The target is a DUF4298 domain-containing protein from Bacillota.

Target sequence: MEQLERIKHMEDILDRSKQVIFELEEALGKYKDICKELAELEAYYESDTWKQDFADDEAGKIPQDMKRGVLSEDAVYNLLSYHDELVEELASVVEEAYSKI

Starting minibinder sequence: GILEEIEERIEELKEAIKELKEEIKAKKQQYAETEVIFKKYLNGGNLEKAKEKKIELRKITYRIIVLSRKLRLNKLRLRFNIERYEEKKAEQ

Structure prediction before any mutation:
């Protein structure tokens, strides 16, 4: 009884771990694919072009039915900030994994 | 109005920058203190404790990098809002 419960517990851990690790691998692939585009977005946000686009939108020169959240002062900043925090967390996860193997 | 909104934004950004500078200074001090302890363990032959401190030093470095990038971006946002304030004021 105790042996069978241990085996069931470990099998559950194995199954759930496989699924989580697979999902992480899939997400990592997508993240790697977007990294160059994220750098392009950051360069745009830091540019005089973004400042001009912001001013043109405020003056009503950009179609009002166009999705243009990228011209929000906060949208790109919040994404870049969140991304930086997530990368720091990933580095911490790597440090923990190496300490336990 | 718009000018008051921009002024409030400018003050928020100035405070955020001040807080980031203080955080970075504190993390650099933490690095220096941790580095002393690391060298003490390493020189004393306690390699397991030295390894633990080396990991701490890397984590502090990552934190400083994140804070420094936020600081850079907030300085850009402050400059943008100061310029925007002056432009809006001149339109009146």
């Amino acid at each position: 009884m105790e042996q069978l419960e241990r085996i069931k517990h470990m099998e559950d851990i194995l199954d759930r771990s496989k699924q989580v690790i697979f999902e992480l691998e899939e997400a990592l692939g997508k993240y790697k694919d977007i990294c160059k585009e994220l750098a392009e977005l950051e360069a745009y946000y830091e540019s005089d072009t973004w400042k001009q686009d912001f001013a043109d939108d405020e003056a009503g020169k950009i179609p009002q039915d166009m999705k243009r959240g990228v011209l929000s002062e906060d949208a790109v900043y919040n994404l870049l900030s969140y991304h930086d925090e997530l990368v720091e967390e990933l580095a911490s996860v790597v440090e923990e994994a190496y300490s336990k193997i | 109005g718009i000018l008051e909104e921009i002024e409030e934004r400018i003050e928020e950004l100035k405070e955020a920058i001040k807080e980031l500078k203080e955080e970075i200074k504190a993390k650099k001090q933490q690095y220096a203190e941790t580095e002393v302890i690391f060298k003490k363990y390493l020189n004393g032959g306690n390699l397991e404790k030295a390894k633990e401190k080396k990991i701490e030093l890397r984590k502090i470095t990552y934190r400083i990098i994140v804070l420094s990038r936020k600081l850079r971006l907030n300085k850009l946002r402050l400059r943008f809002n100061i310029e925007r304030y002056e432009e809006k004021k001149a339109e009146q």

Nothing here was measured; all structures and outcomes are computed predictions.

The first mutant of the starting design, the initial reference, changes Arg63 to Val, Lys70 to Arg, Arg72 to Asn and Phe80 to Gly. Arg63 forms salt bridges with target Glu85 and Glu88, Lys70 with Glu85, and Arg72 with Glu42 and Glu46, while Phe80 rests against target Trp50, Lys51, Phe54 and Glu73. The mutant scores below the reference. Arg70 keeps its bridge and reaches target Tyr77, but the other three positions lose nearly all contact. Lost charge pairing and aromatic packing probably both contribute.

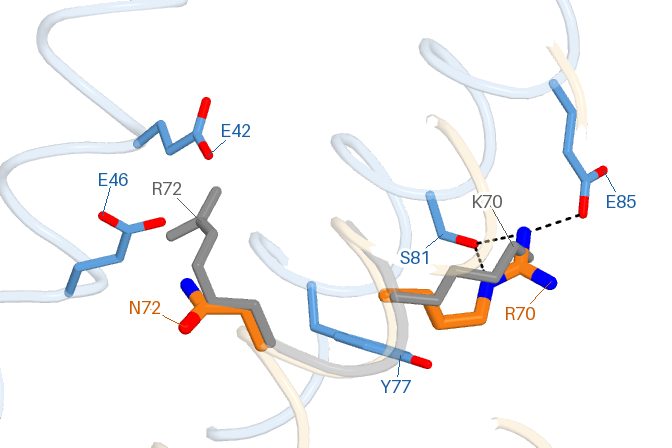
Lys70 to Arg and Arg72 to Asn near target Glu42, Glu46, Tyr77 and Glu85, with old side chains gray, new ones orange and target residues blue. Only one of the repeated predictions is pictured each time, with dashes for its possible hydrogen bonds; the text counts only contacts that most of the models share.

The second mutant changes Arg9 to His and Phe80 to Leu. Arg9, on the binder's first helix, pairs with target Glu73 and Asp74; Phe80, on the second, covers the patch around target Trp50. This design is expected to be a far weaker binder. It cannot be placed reliably on the target, perhaps because mostly neutral histidine replaces a positive charge while leucine offers less surface than a ring.

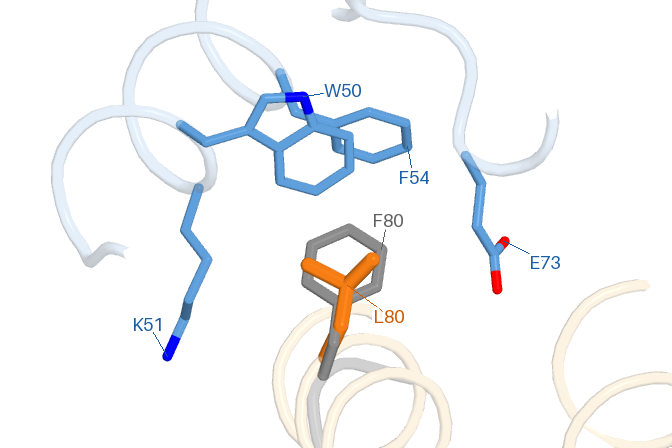
Phe80 to Leu with target Trp50, Lys51, Phe54 and Glu73.

Next come Tyr62 to Trp and Arg84 to Tyr. Tyr62 lies against target Ala91, and Arg84 lies along target Phe54 while pairing with Glu58. The pair comes out behind in the prediction. Trp62 adds contact with target Val87, and Tyr84 touches both of the arginine's partners, hydrogen bonding to Glu58. The extra packing may not compensate for the lost salt bridge.

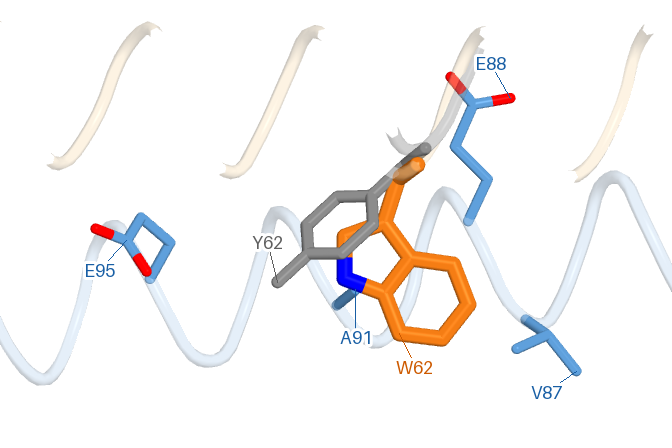
Tyr62 to Trp with target Val87, Glu88, Ala91 and Glu95.

Another mutant combines Arg63 to Pro, Leu73 to Phe, Phe80 to Tyr and Glu83 to Ser. Besides the Arg63 bridges and Phe80 packing, this involves Leu73, seated among target Glu46, Tyr77 and Leu80, and Glu83, paired with target Lys51. It scores far below the reference, with no dependable binding geometry. Proline may disrupt the helix and the larger side chains may crowd their sites, but these effects cannot be separated.

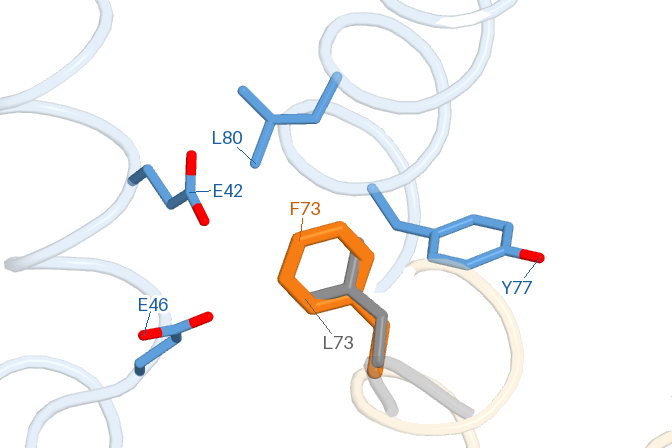
Leu73 to Phe with target Glu42, Glu46, Tyr77 and Leu80.

Arg58 to Leu, Tyr62 to Glu, Arg69 to Glu and Arg72 to Leu are tested together. Arg58 pairs with target Glu95, Arg69 with Glu42 and Asp84, and Arg72 with Glu42 and Glu46; Tyr62 touches target Ala91. A much weaker binder is expected, and its position on the target is uncertain. Removing arginines and adding glutamates probably turns attraction to this acidic surface into repulsion.

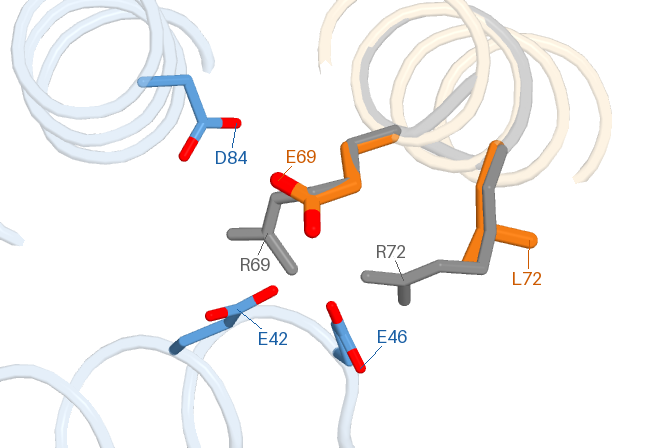
Arg69 to Glu and Arg72 to Leu, overlaid on the reference pose, with target Glu42, Glu46 and Asp84.

Lys59 to Leu alters a residue that only grazes target Glu88, Ser92 and Glu95. The mutant scores about level with the reference and is not kept. Leucine settles against target Ser92 and Glu95, a gain that may be offset by losing a positive charge near glutamates.

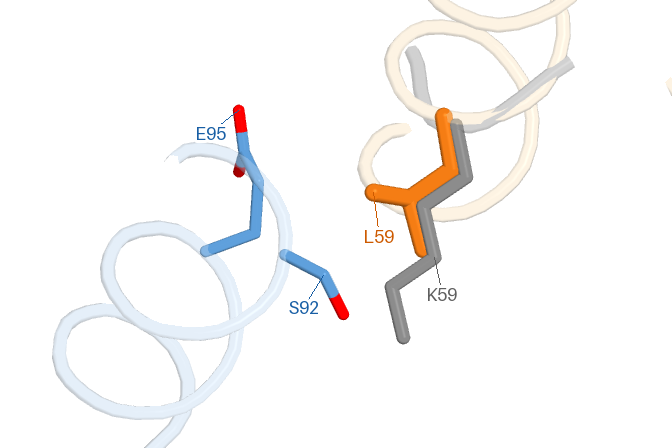
Lys59 to Leu with target Ser92 and Glu95.

Phe80 to Val replaces only the ring that meets target Trp50, Lys51, Phe54 and Glu73. In the prediction, it comes out behind. Valine keeps these partners except Glu73, while binder Arg84 loses its packing against target Phe54 and binder Lys88 its bridge to target Glu58. A small, branched side chain apparently supports this end of the interface less well.

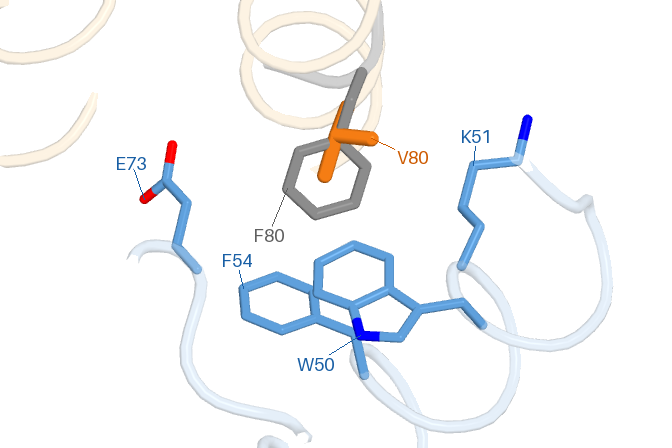
Phe80 to Val with target Trp50, Lys51, Phe54 and Glu73.

Arg84 to Gln changes the side chain that runs along target Phe54 and pairs with Glu58. The result is expected to be a weaker binder. Glutamine, shorter and neutral, only brushes those residues, suggesting that arginine's reach and charge are useful here.

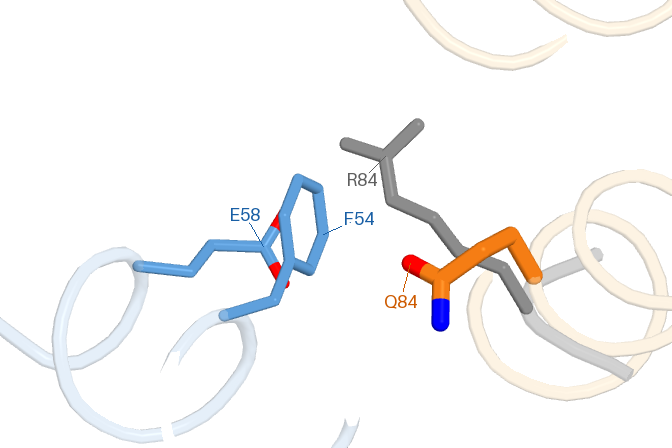
Arg84 to Gln with target Phe54 and Glu58.

Leu13 to Phe is paired with Glu87 to Lys. Leu13, on the first helix, scarcely reaches target Glu73, and Glu87 has no lasting target contact. The mutant scores above the reference and replaces it. Phe13 now rests on target Glu73, while Lys87 remains free. Either the added packing or a more positive charge facing an acidic target could be responsible.

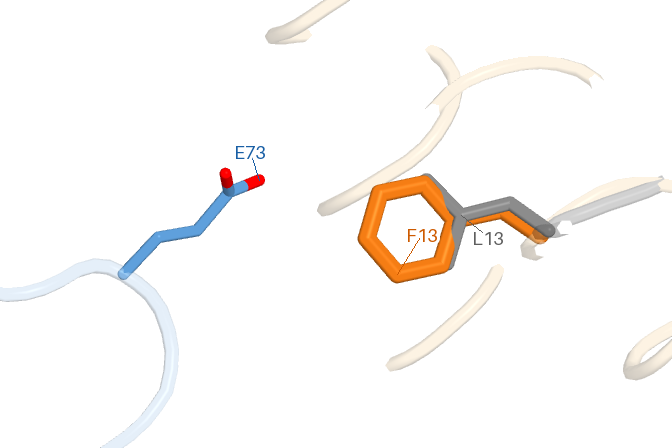
Leu13 to Phe with target Glu73.

On this background come Arg72 to Trp, Arg77 to Gln, Phe80 to Leu and Glu83 to Asp. Arg77 pairs with target Asp74 and lies against Tyr77; the others engage the target's Glu42 and Glu46, Trp50 patch and Lys51, respectively. The combination comes out far behind in the prediction, without a trustworthy pose. Losing arginine salt bridges together with the ring is a plausible cause.

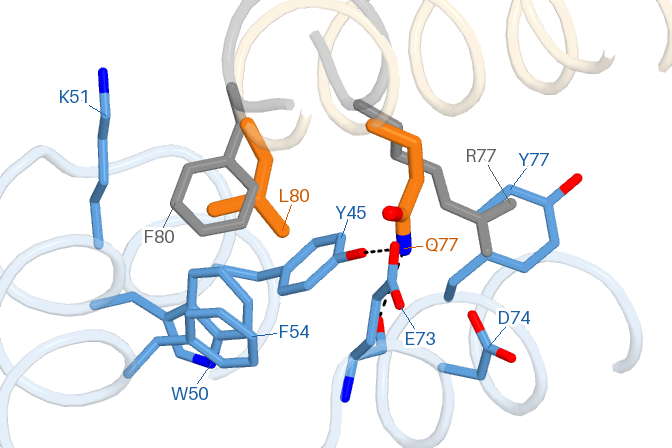
Phe80 to Leu and Arg77 to Gln with target Trp50, Lys51, Phe54, Asp74 and Tyr77.

The next mutant carries Glu5 to Arg, Lys59 to Met, Arg72 to His and Asn81 to Ser. Glu5 has no regular target partner, Lys59 grazes target Ser92 and Glu95, Arg72 bridges target Glu42 and Glu46, and Asn81 hydrogen bonds to target Glu73. It is expected to be a stronger binder and becomes the reference. Met59 lies against target Ser92, His72 hydrogen bonds to target Glu46, and Arg5 and Ser81 make no stable contact. Target Glu73 gains a bridge to binder Arg84 but loses packing with binder Phe13 and Phe80, and binder Tyr62 loses a hydrogen bond to target Glu95. No single mutation can be credited, although the Arg72 bridges appear dispensable here.

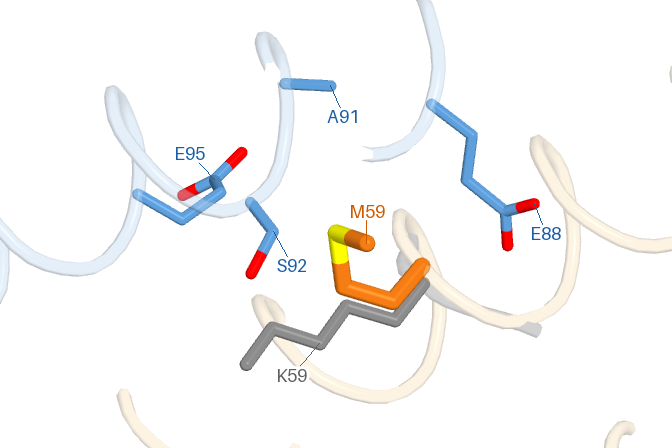
Lys59 to Met with target Glu88, Ala91, Ser92 and Glu95.

Arg69 to Ala and Phe80 to Met follow. Arg69 bridges target Glu42 and Asp84, and Phe80 still covers target Trp50, Lys51 and Phe54. This mutant scores far below the reference. No reliable complex emerges, possibly because alanine cannot pair with the acids and flexible methionine substitutes poorly for a flat ring.

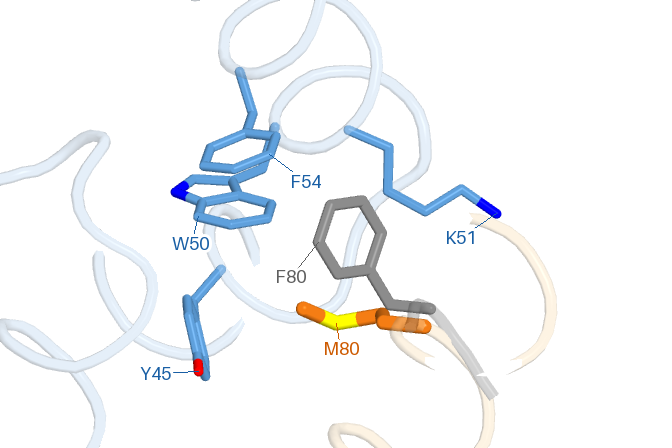
Phe80 to Met with target Tyr45, Trp50, Lys51 and Phe54.

Tyr62 to His is combined with Arg84 to Met. Tyr62 touches target Ala91, while Arg84 contacts target Phe54 and now bridges both Glu58 and Glu73. The mutant comes out far behind in the prediction. His62 and Met84 preserve the packing, so the missing salt bridges are the likeliest explanation, though histidine may contribute.

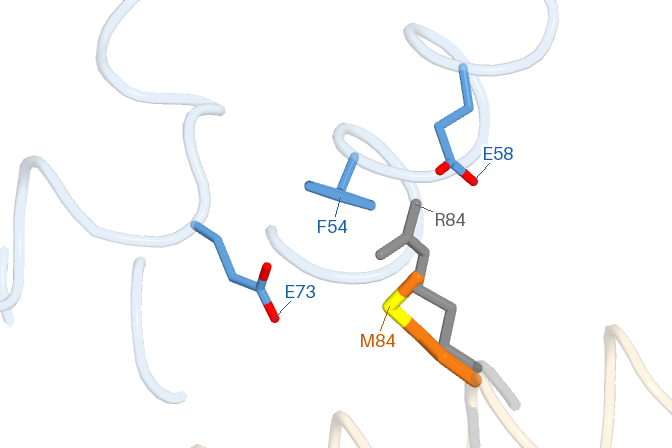
Arg84 to Met with target Phe54, Glu58 and Glu73.

Arg69 to Phe alone replaces the residue that pairs with target Glu42 and Asp84 and leans on the latter. The expectation is a far weaker binder, with no well-defined placement. A nonpolar ring cannot balance neighboring carboxylates, which suggests that this arginine anchors the interface.

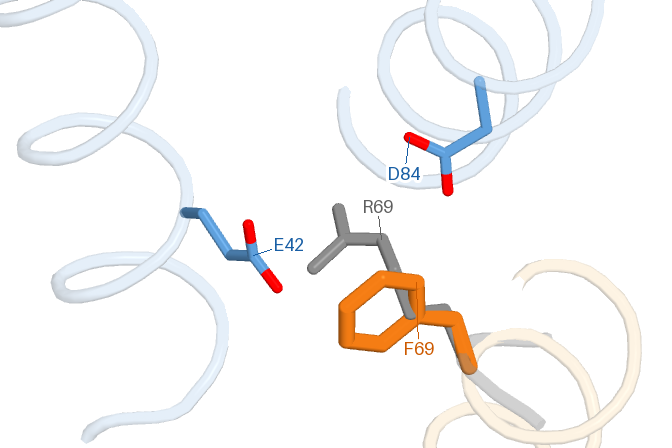
Arg69 to Phe, overlaid on the reference pose, with target Glu42 and Asp84.

Lys54 to Ala changes a second-helix residue without persistent target contact. It comes out ahead in the prediction and is carried forward. Ala54 has no target partner either, so contacts do not explain the gain; alanine's preference for helices is one possibility.

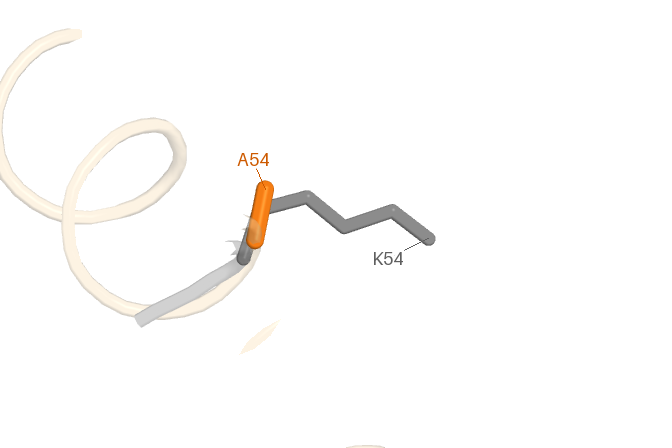
Lys54 to Ala, with no target residue near enough to draw.

Arg63 to Glu reverses the charge that pairs with target Glu85 and Glu88. The mutant scores below the reference. Both bridges disappear and Glu63 sits near target Glu88, a likely repulsion that new packing of binder Lys70 against target Glu85 does not seem to offset.

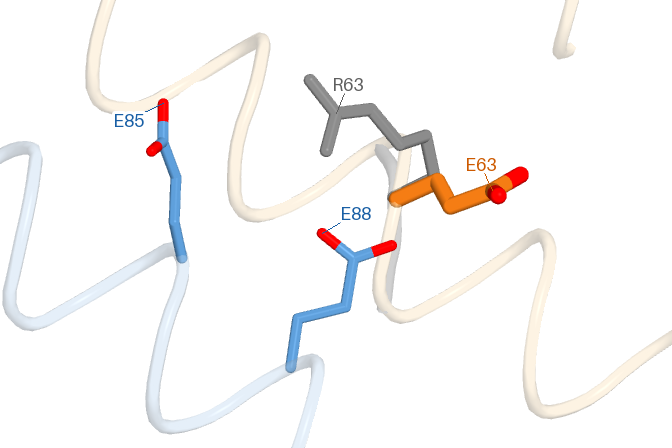
Arg63 to Glu with target Glu85 and Glu88.

The best design carries Glu5 to Arg, Leu13 to Phe, Lys54 to Ala, Lys59 to Met, Arg72 to His, Asn81 to Ser and Glu87 to Lys. It scores far above the starting design, and its interface is predicted with confidence.

Final sequence: GILERIEERIEEFKEAIKELKEEIKAKKQQYAETEVIFKKYLNGGNLEKAKEKAIELRMITYRIIVLSRKLHLNKLRLRFSIERYEKKKAEQ

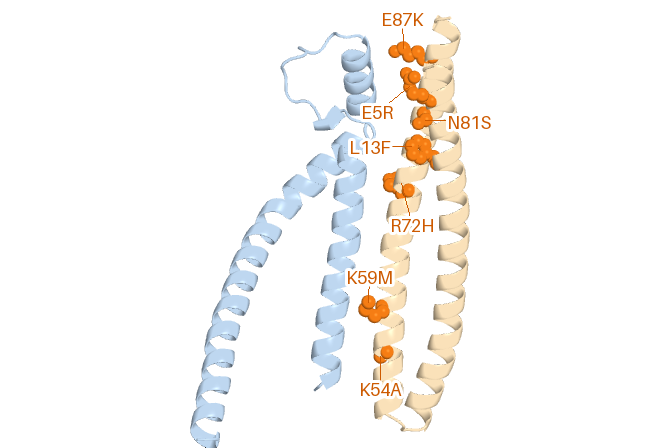
The final complex, with the target pale blue, the binder pale orange and side chains that differ from the start as orange spheres.

Against this target, the predictions favor a long helix that presents positive side chains to an acidic surface. The clearest cases, each supported by a single mutation, are binder Arg69 at target Glu42 and Asp84, Arg63 at target Glu85 and Glu88, and Arg84 at target Phe54 and Glu58. Binder Arg9, Arg58, Lys70, Arg77 and Lys88 add salt bridges whose individual worth is untested. Among nonpolar contacts, phenylalanine is favored at binder position 80, against target Trp50, Lys51 and Phe54: every mutant replacing it falls behind, although only valine is tested alone. Binder Leu73 sits against target Tyr77 and Leu80 in the middle of the interface.

Binder positions 59 and 72 accept some substitutions, and every improved mutant includes a change outside the direct contacts. The predictions argue against neutralizing the anchoring arginines, facing target acids with glutamate, shrinking Phe80 and, less certainly, putting proline in the binding helix.